User: The target is a bacterial deazaflavin-dependent oxidoreductase of the nitroreductase family: MSDWNAQVIAEFRANGGKVGGPFEGAPMIIVHAVGAKTGAVREVPLVYLPEDDGTMVIIASAGGAPKHPAWYHNLKANPRIEVEVGTERFAVTAEEIRDEERDLLWERIVAWRPGFGEYQEKTDRIIPLFRLT
The starting nanobody, numbered sequentially along its chain, is: QVQLQESGGGLVQAGGSLRLSCVASGRSIRLDVMVWFRQAPGKERKFVAAIVGSGTSYAESVKGRFTISRDNAKNTVHLQMNSLKPEDTAVYYCHSDYGFGEDEYWGKGTQVTVSS

Co-folded model of the target and the binder:
């Protein structure tokens, strides 16, 4: 976990799930990803897109890095995880959103936060999305 | 690979100002999270300020006194420090977070000493 991620998590927990600055007003989640090989839990702070049905979409952008983030592989291997939202911690199941549904959501995500489009331009990989239910 | 070099530290009287610079080389840091941390002798490294895109974040102890900014043309991040206090005395480190925890880089630090 980077020192920046550790700082974000500390602020999240101290302020009822809210993180200011570059994340001001953004819905924030801490994902407790389970290591595919080790079983070790890793805490990953993310912005999520809330859906009308209460599900949440998370984006494996990794700032446009050329490889999928480690937590992408962990969620593929161990999709039943815990998350923190606000002051609550609960179980969800992560399912990768694929094909046409992924592409339609991607358009919404970029319209909502254009920086994700800049991340996609930086990399050749197709940035994955997960639905958390 | 990124190399980060801080400059602009020194000795200053309480109430004074300093401007730190962090020059990056090796690649563009335009999309990185750029962060200033500081470490007082015998203490843990502590968050000071961060910038990503146009968004900024500050530790409560420096809000209103410190300003982080970025000059993408020069691949440089700045920390303007005003109304300095003795408790701001520390080594200040520039930090780059690429890929939100995928890679991270640190400068060697620059000493800031604020005398009473």
């Amino acid at each position: 976990m980077s020192d920046w991620n550790a700082q974000v998590i500390a602020e999240f927990r101290a302020n009822g799930g809210k993180v200011g600055g570059p994340f001001e007003g953004a819905p924030m989640i801490i994902v407790h990803a389970v290591g595919a090989k080790t079983g070790a839990v890793r805490e990953v702070p993310l912005v999520y897109l809330p859906e009308d049905d209460g599900t949440m979409v998370i984006i494996a952008s990794a700032g446009g890095a050329p490889k999928h983030p480690a937590w992408y592989h962990n969620l593929k291997a161990n999709p039943r995880i815990e998350v923190e939202v606000g002051t609550e911690r609960f179980a969800v199941t992560a399912e990768e959103i694929r094909d046409e549904e992924r592409d339609l959501l991607w358009e919404r995500i970029v319209a909502w936060r254009p920086g994700f489009g800049e991340y996609q331009e930086k990399t050749d990989r197709i940035i994955p999305l997960f639905r958390l239910t | 690979q990124v190399q980060l070099q801080e400059s602009g530290g020194g000795l200053v009287q309480a109430g004074g100002s300093l401007r730190l610079s962090c020059v990056a080389s090796g690649r563009s840091i335009r999309l990185d999270v750029m962060v200033w941390f500081r470490q007082a002798p015998g203490k843990e490294r502590k968050f000071v300020a961060a910038i990503v895109g146009s968004g900024t974040s500050y530790a409560e102890s420096v809000k209103g006194r410190f300003t982080i900014s970025r000059d993408n043309a020069k691949n440089t991040v700045h920390l303007q420090m005003n109304s300095l206090k003795p408790e701001d005395t520390a080594v200040y480190y520039c930090h780059s977070d690429y890929g939100f925890g995928e890679d991270e880089y640190w400068g060697k630090g620059t000493q800031v000493t604020v005398s009473s």
Where do they meet?

Reply: The site includes the target's N-terminal helix around W4, a loop carrying P22 and F23, strand residues P45 to V47, the A62 to P66 loop, and a helix bearing E118, Y119 and K122. All structures and binding outcomes here are computer predictions, not measurements.

User: Take G101->L in CDR3, where the glycine only grazes the target's S2 and N5. What happens?

Reply: The mutant is far less likely to bind, by the model, and has no reliable placement. The loop may need glycine's small size or backbone freedom here.

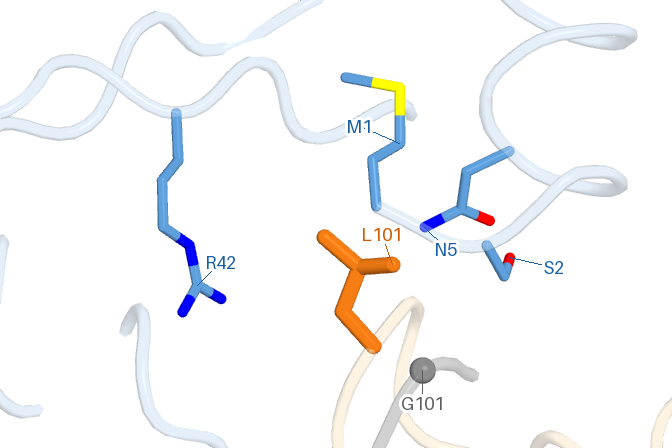
G101->L near target S2 and N5, with the old side chain gray, the new one orange and target residues blue. In every panel, a dashed line is a polar contact in that particular model; the text follows the consensus of the predictions, so the two can differ.

User: And E104->Y? This CDR3 glutamate rests against the target's S2.

Reply: It is expected to reduce affinity sharply. No dependable complex emerges, and the original contact does not explain so large a loss.

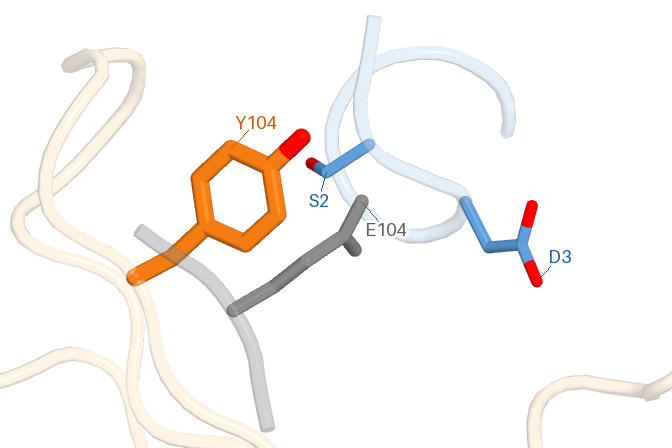
E104->Y beside target S2 and D3.

User: In CDR1, L31 lies against the target's K122. What about L31->Q?

Reply: Binding becomes much less likely, by the model, with no trustworthy pose. Leucine probably suits the hydrocarbon stem of the lysine better than a polar amide does.

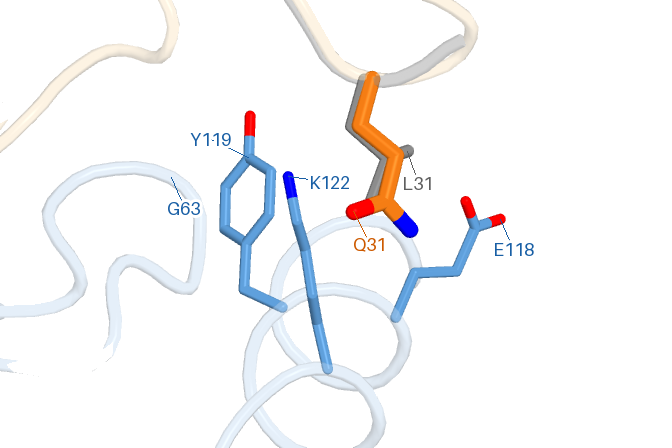
L31->Q, laid onto the earlier pose, near target E118, Y119 and K122.

User: How does E102->G fare? The CDR3 glutamate touches the target's P69.

Reply: A large drop in affinity is expected, and the placement is uncertain. Losing the side chain or loosening the loop could be responsible. The starting design remains the current lead.

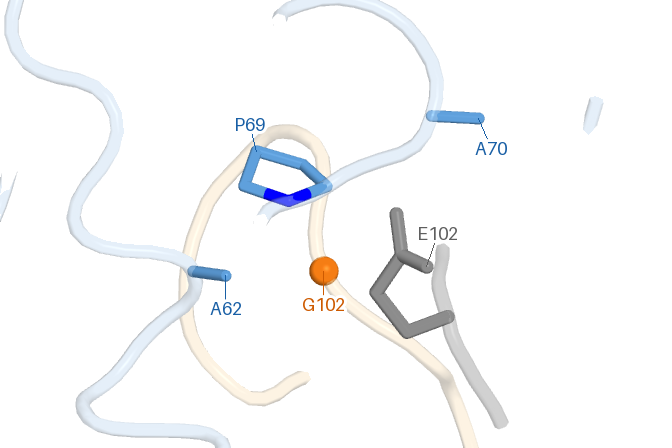
E102->G near target P69 and A70.

User: What about G99->L, at a CDR3 glycine that just brushes the target's A62, G63 and A65?

Reply: This is expected to enhance affinity, and it becomes the current lead. L99 nestles against the target's F23 and Y119, while binder L31 gains Y119 and binder Y98 gains G63 and G64. Binder D97 loses its hydrogen bond to S2 and its contact with W4, and binder F100 loses a backbone hydrogen bond to N5. Covering the aromatic rings with a hydrophobic side chain seems to outweigh those losses.

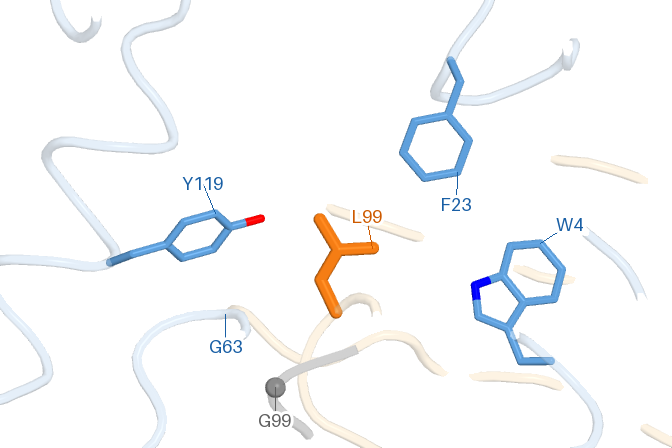
G99->L near target F23 and Y119, with the old binder laid onto the new pose.

User: Suppose that leucine, against the target's F23 and Y119, undergoes L99->E.

Reply: By the model, the mutant is far less likely to bind, and it finds no convincing pose. Burying a carboxylate among aromatic rings probably costs too much lost hydration.

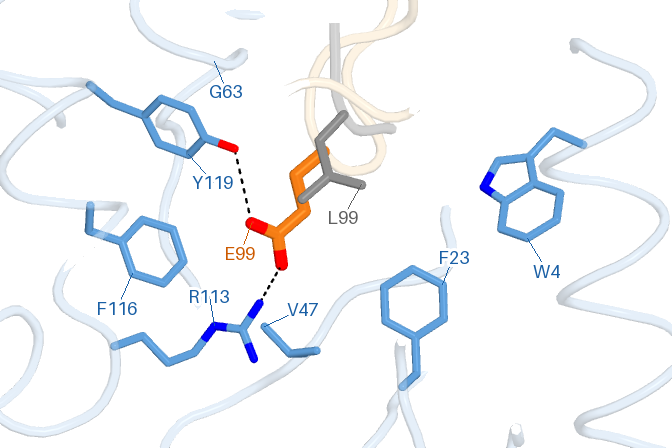
L99->E near target W4, F23 and Y119.

User: D97, also in CDR3, now hardly reaches the target's S2. What does D97->Q do?

Reply: It is expected to enhance affinity greatly, and joins L99 in the current lead. Q97 hydrogen-bonds to the target's S2 and N5 and lies against W4. Binder F37, V52 and L99 also gain contact with W4, although binder A50 loses it and binder E102 lets go of P69 and the A70 backbone. The longer, neutral amide likely reaches polar partners without placing a charge beside the tryptophan.

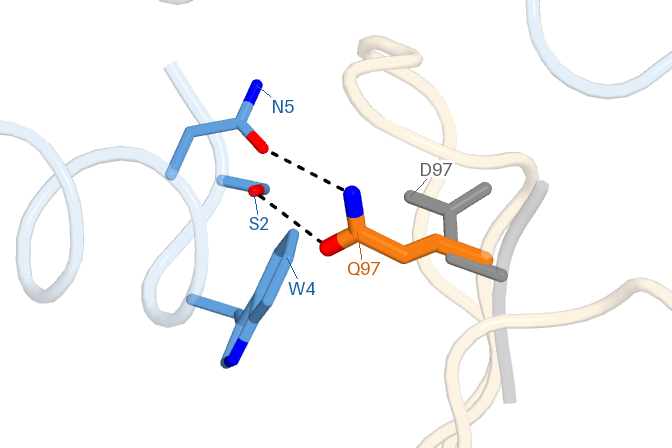
D97->Q with target S2, W4 and N5.

User: CDR3's F100 sits among the target's W4, V8, F23, P45 and L46. How about F100->T?

Reply: Expected affinity falls steeply. Of those partners, T100 keeps only L46. Binder F37, V52 and L99 lose W4, though A50 regains it. Threonine appears too small and polar to fill this hydrophobic pocket.

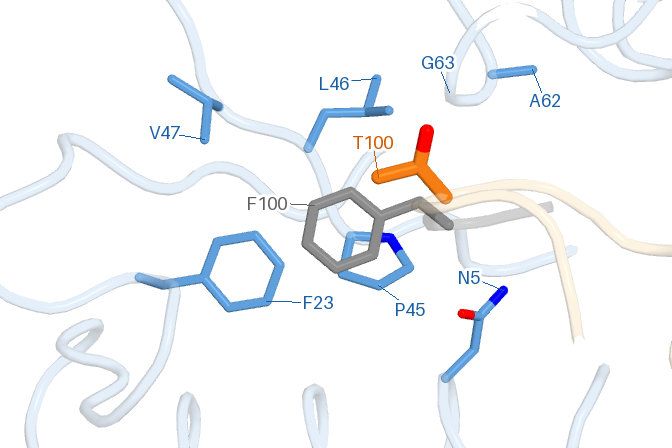
F100->T near target F23, P45 and L46.

User: Binder L31 now touches the target's E118, Y119 and K122. What happens with L31->I?

Reply: The mutant is less likely to bind, by the model. I31 keeps Y119 and K122 but misses E118, while binder A50 picks up W4. Taken with the glutamine result, this suggests that leucine's shape matters as well as its hydrophobicity.

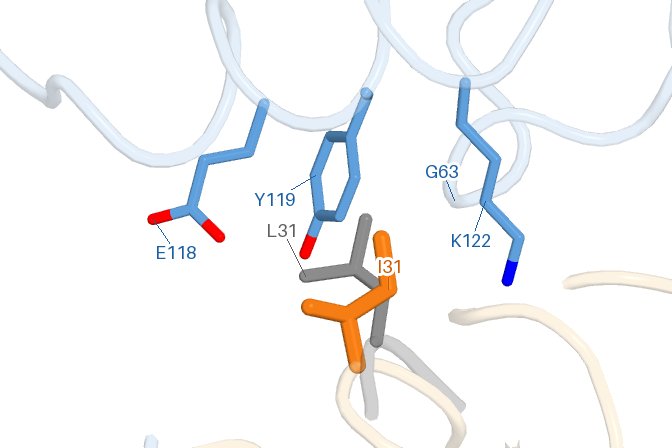
L31->I with target E118, Y119 and K122.

User: And V52->I in CDR2, where valine meets the target's W4 and P22?

Reply: Expected affinity is essentially unchanged, so the current lead keeps valine. I52 holds both partners and adds F23, and binder A50 touches W4. There seems to be room for the extra carbon, but little benefit.

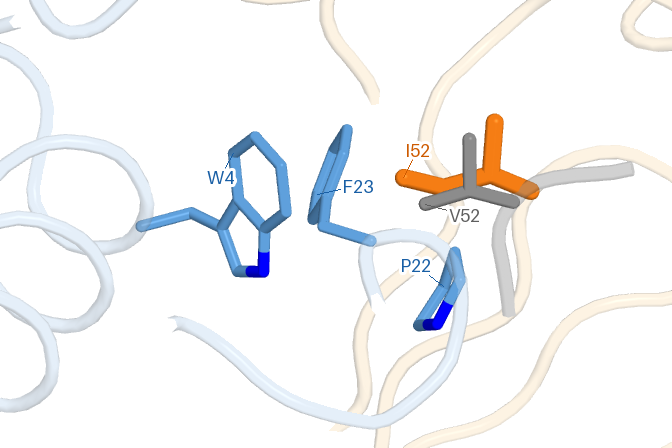
V52->I with target W4, P22 and F23.

User: In CDR3, Y98 leans on the target's A65 and P66. What about Y98->T?

Reply: That substitution is expected to reduce affinity. T98 merely skims the target's A62 and G63. It probably lacks the reach and flat surface that let tyrosine cover the alanine and proline.

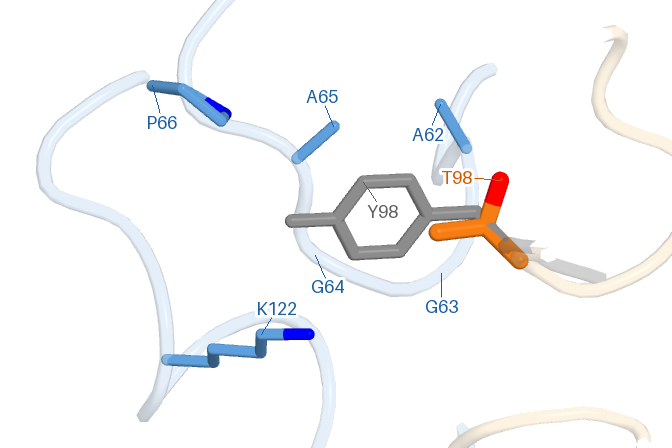
Y98->T beside the target loop from A62 to P66.

User: What follows from V33->G, at a CDR1 valine touching the target's W4?

Reply: The model makes binding far less likely. G33 has no lasting target contact. Binder F100 loses W4 and L99 loses Y119, though A50 gains W4. Valine may both cover the tryptophan and brace CDR3.

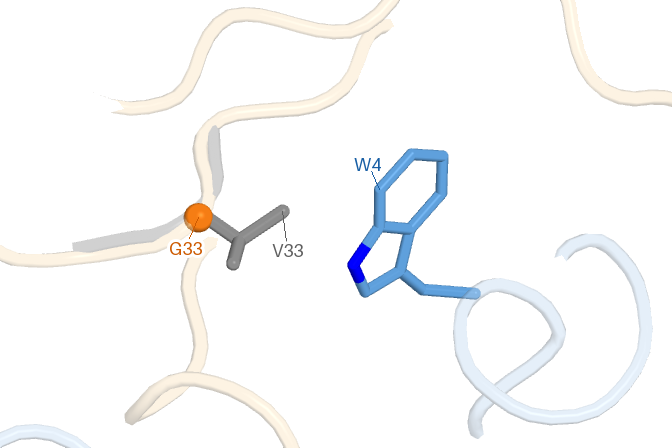
V33->G beside target W4.

User: Back at the tyrosine on the target's A65 and P66, how does Y98->I fare?

Reply: It is expected to reduce affinity substantially. I98 contacts the target's A62 instead. Binder F100 gains V47 and a backbone hydrogen bond to W71, and A50 gains W4, but binder F37 and V52 lose W4 and D32 loses its salt bridge to K122. Neither threonine nor isoleucine, both branched near the backbone, seems able to replace the ring, so hydrophobicity alone looks insufficient.

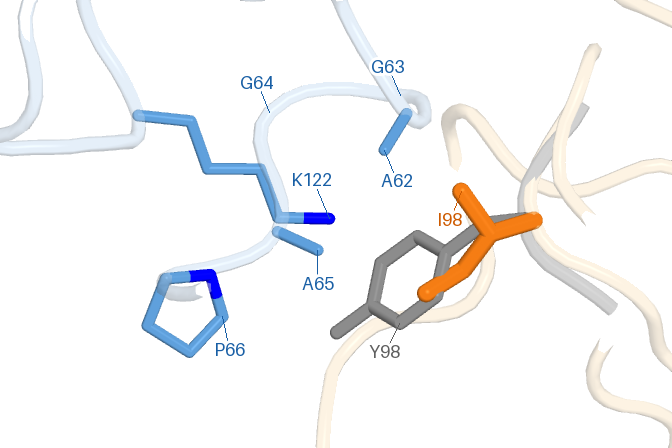
Y98->I near target A62, A65 and P66.

User: What about V52->P, again at the valine against the target's W4 and P22?

Reply: This mutant is much less likely to bind, by the model, and cannot be placed with confidence. Since isoleucine is tolerated, proline's rigid backbone and missing amide hydrogen may be distorting CDR2.

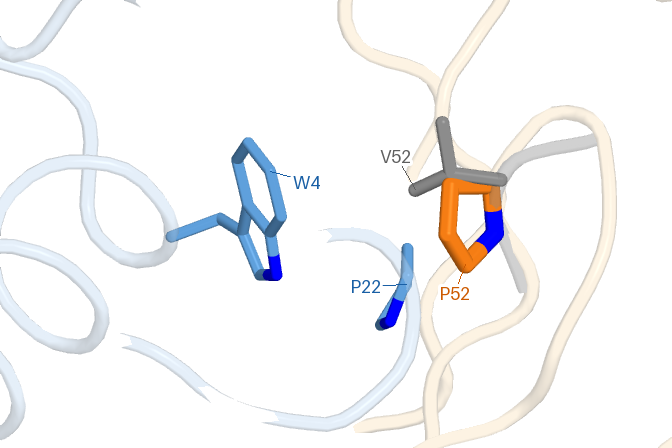
V52->P, laid onto the earlier pose, near target W4 and P22.

User: Binder L99 now touches the target's W4, F23 and Y119. What does L99->V do?

Reply: Expected affinity stays about level, and the current lead keeps leucine. V99 retains Y119 and gives up W4 and F23, but lies against the target's G63 and forms a backbone-to-backbone hydrogen bond with it. Those new contacts may offset the smaller side chain.

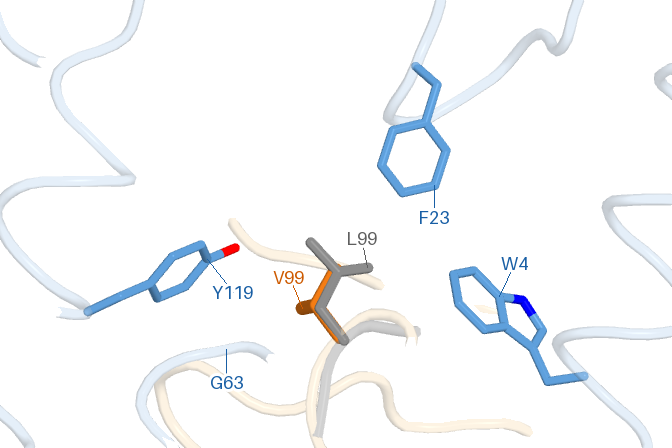
L99->V with target W4, F23, G63 and Y119.

User: Which design is best overall?

Reply: The one carrying G99->L and D97->Q. By the model, it is far more likely to bind than the start, and its interface is predicted with confidence.
Its sequence is: QVQLQESGGGLVQAGGSLRLSCVASGRSIRLDVMVWFRQAPGKERKFVAAIVGSGTSYAESVKGRFTISRDNAKNTVHLQMNSLKPEDTAVYYCHSQYLFGEDEYWGKGTQVTVSS

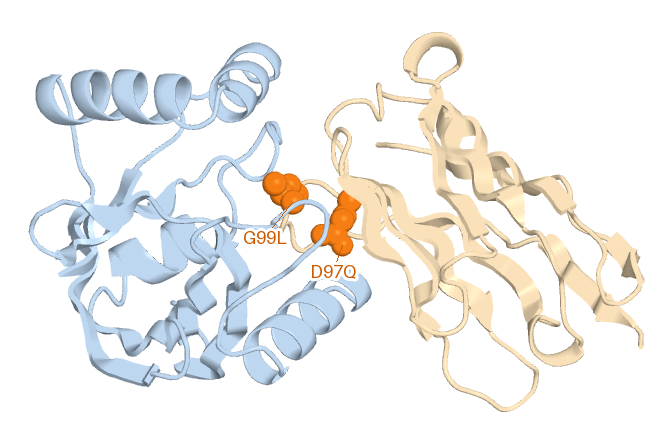
The final complex, with the target pale blue, the binder pale orange and side chains that differ from the start as orange spheres.

User: What does this target want from a binder?

Reply: The predictions favor a largely hydrophobic enclosure for the target's W4, formed by binder V33, V35, F37, F47, V52, Q97, L99 and F100. In CDR3, they favor a neutral amide at 97 to reach the target's S2 and N5, tyrosine at 98 over A65 and P66, leucine or valine at 99 against Y119, and a large aromatic at 100 in the pocket by F23. Binder position 31 does best with leucine, while 52 accepts valine or isoleucine.

Around this core, binder R30, D32, R45 and E102 form modelled salt bridges with the target's E118, K122, D3 and R42, respectively. Of these, only E102 is tested, and only in the starting design, where G101 and E104 also fare better than their replacements.

The predictions argue against a negative charge at binder position 97 or 99, glutamine at 31, proline at 52, and smaller side chains at 33, 98 or 100.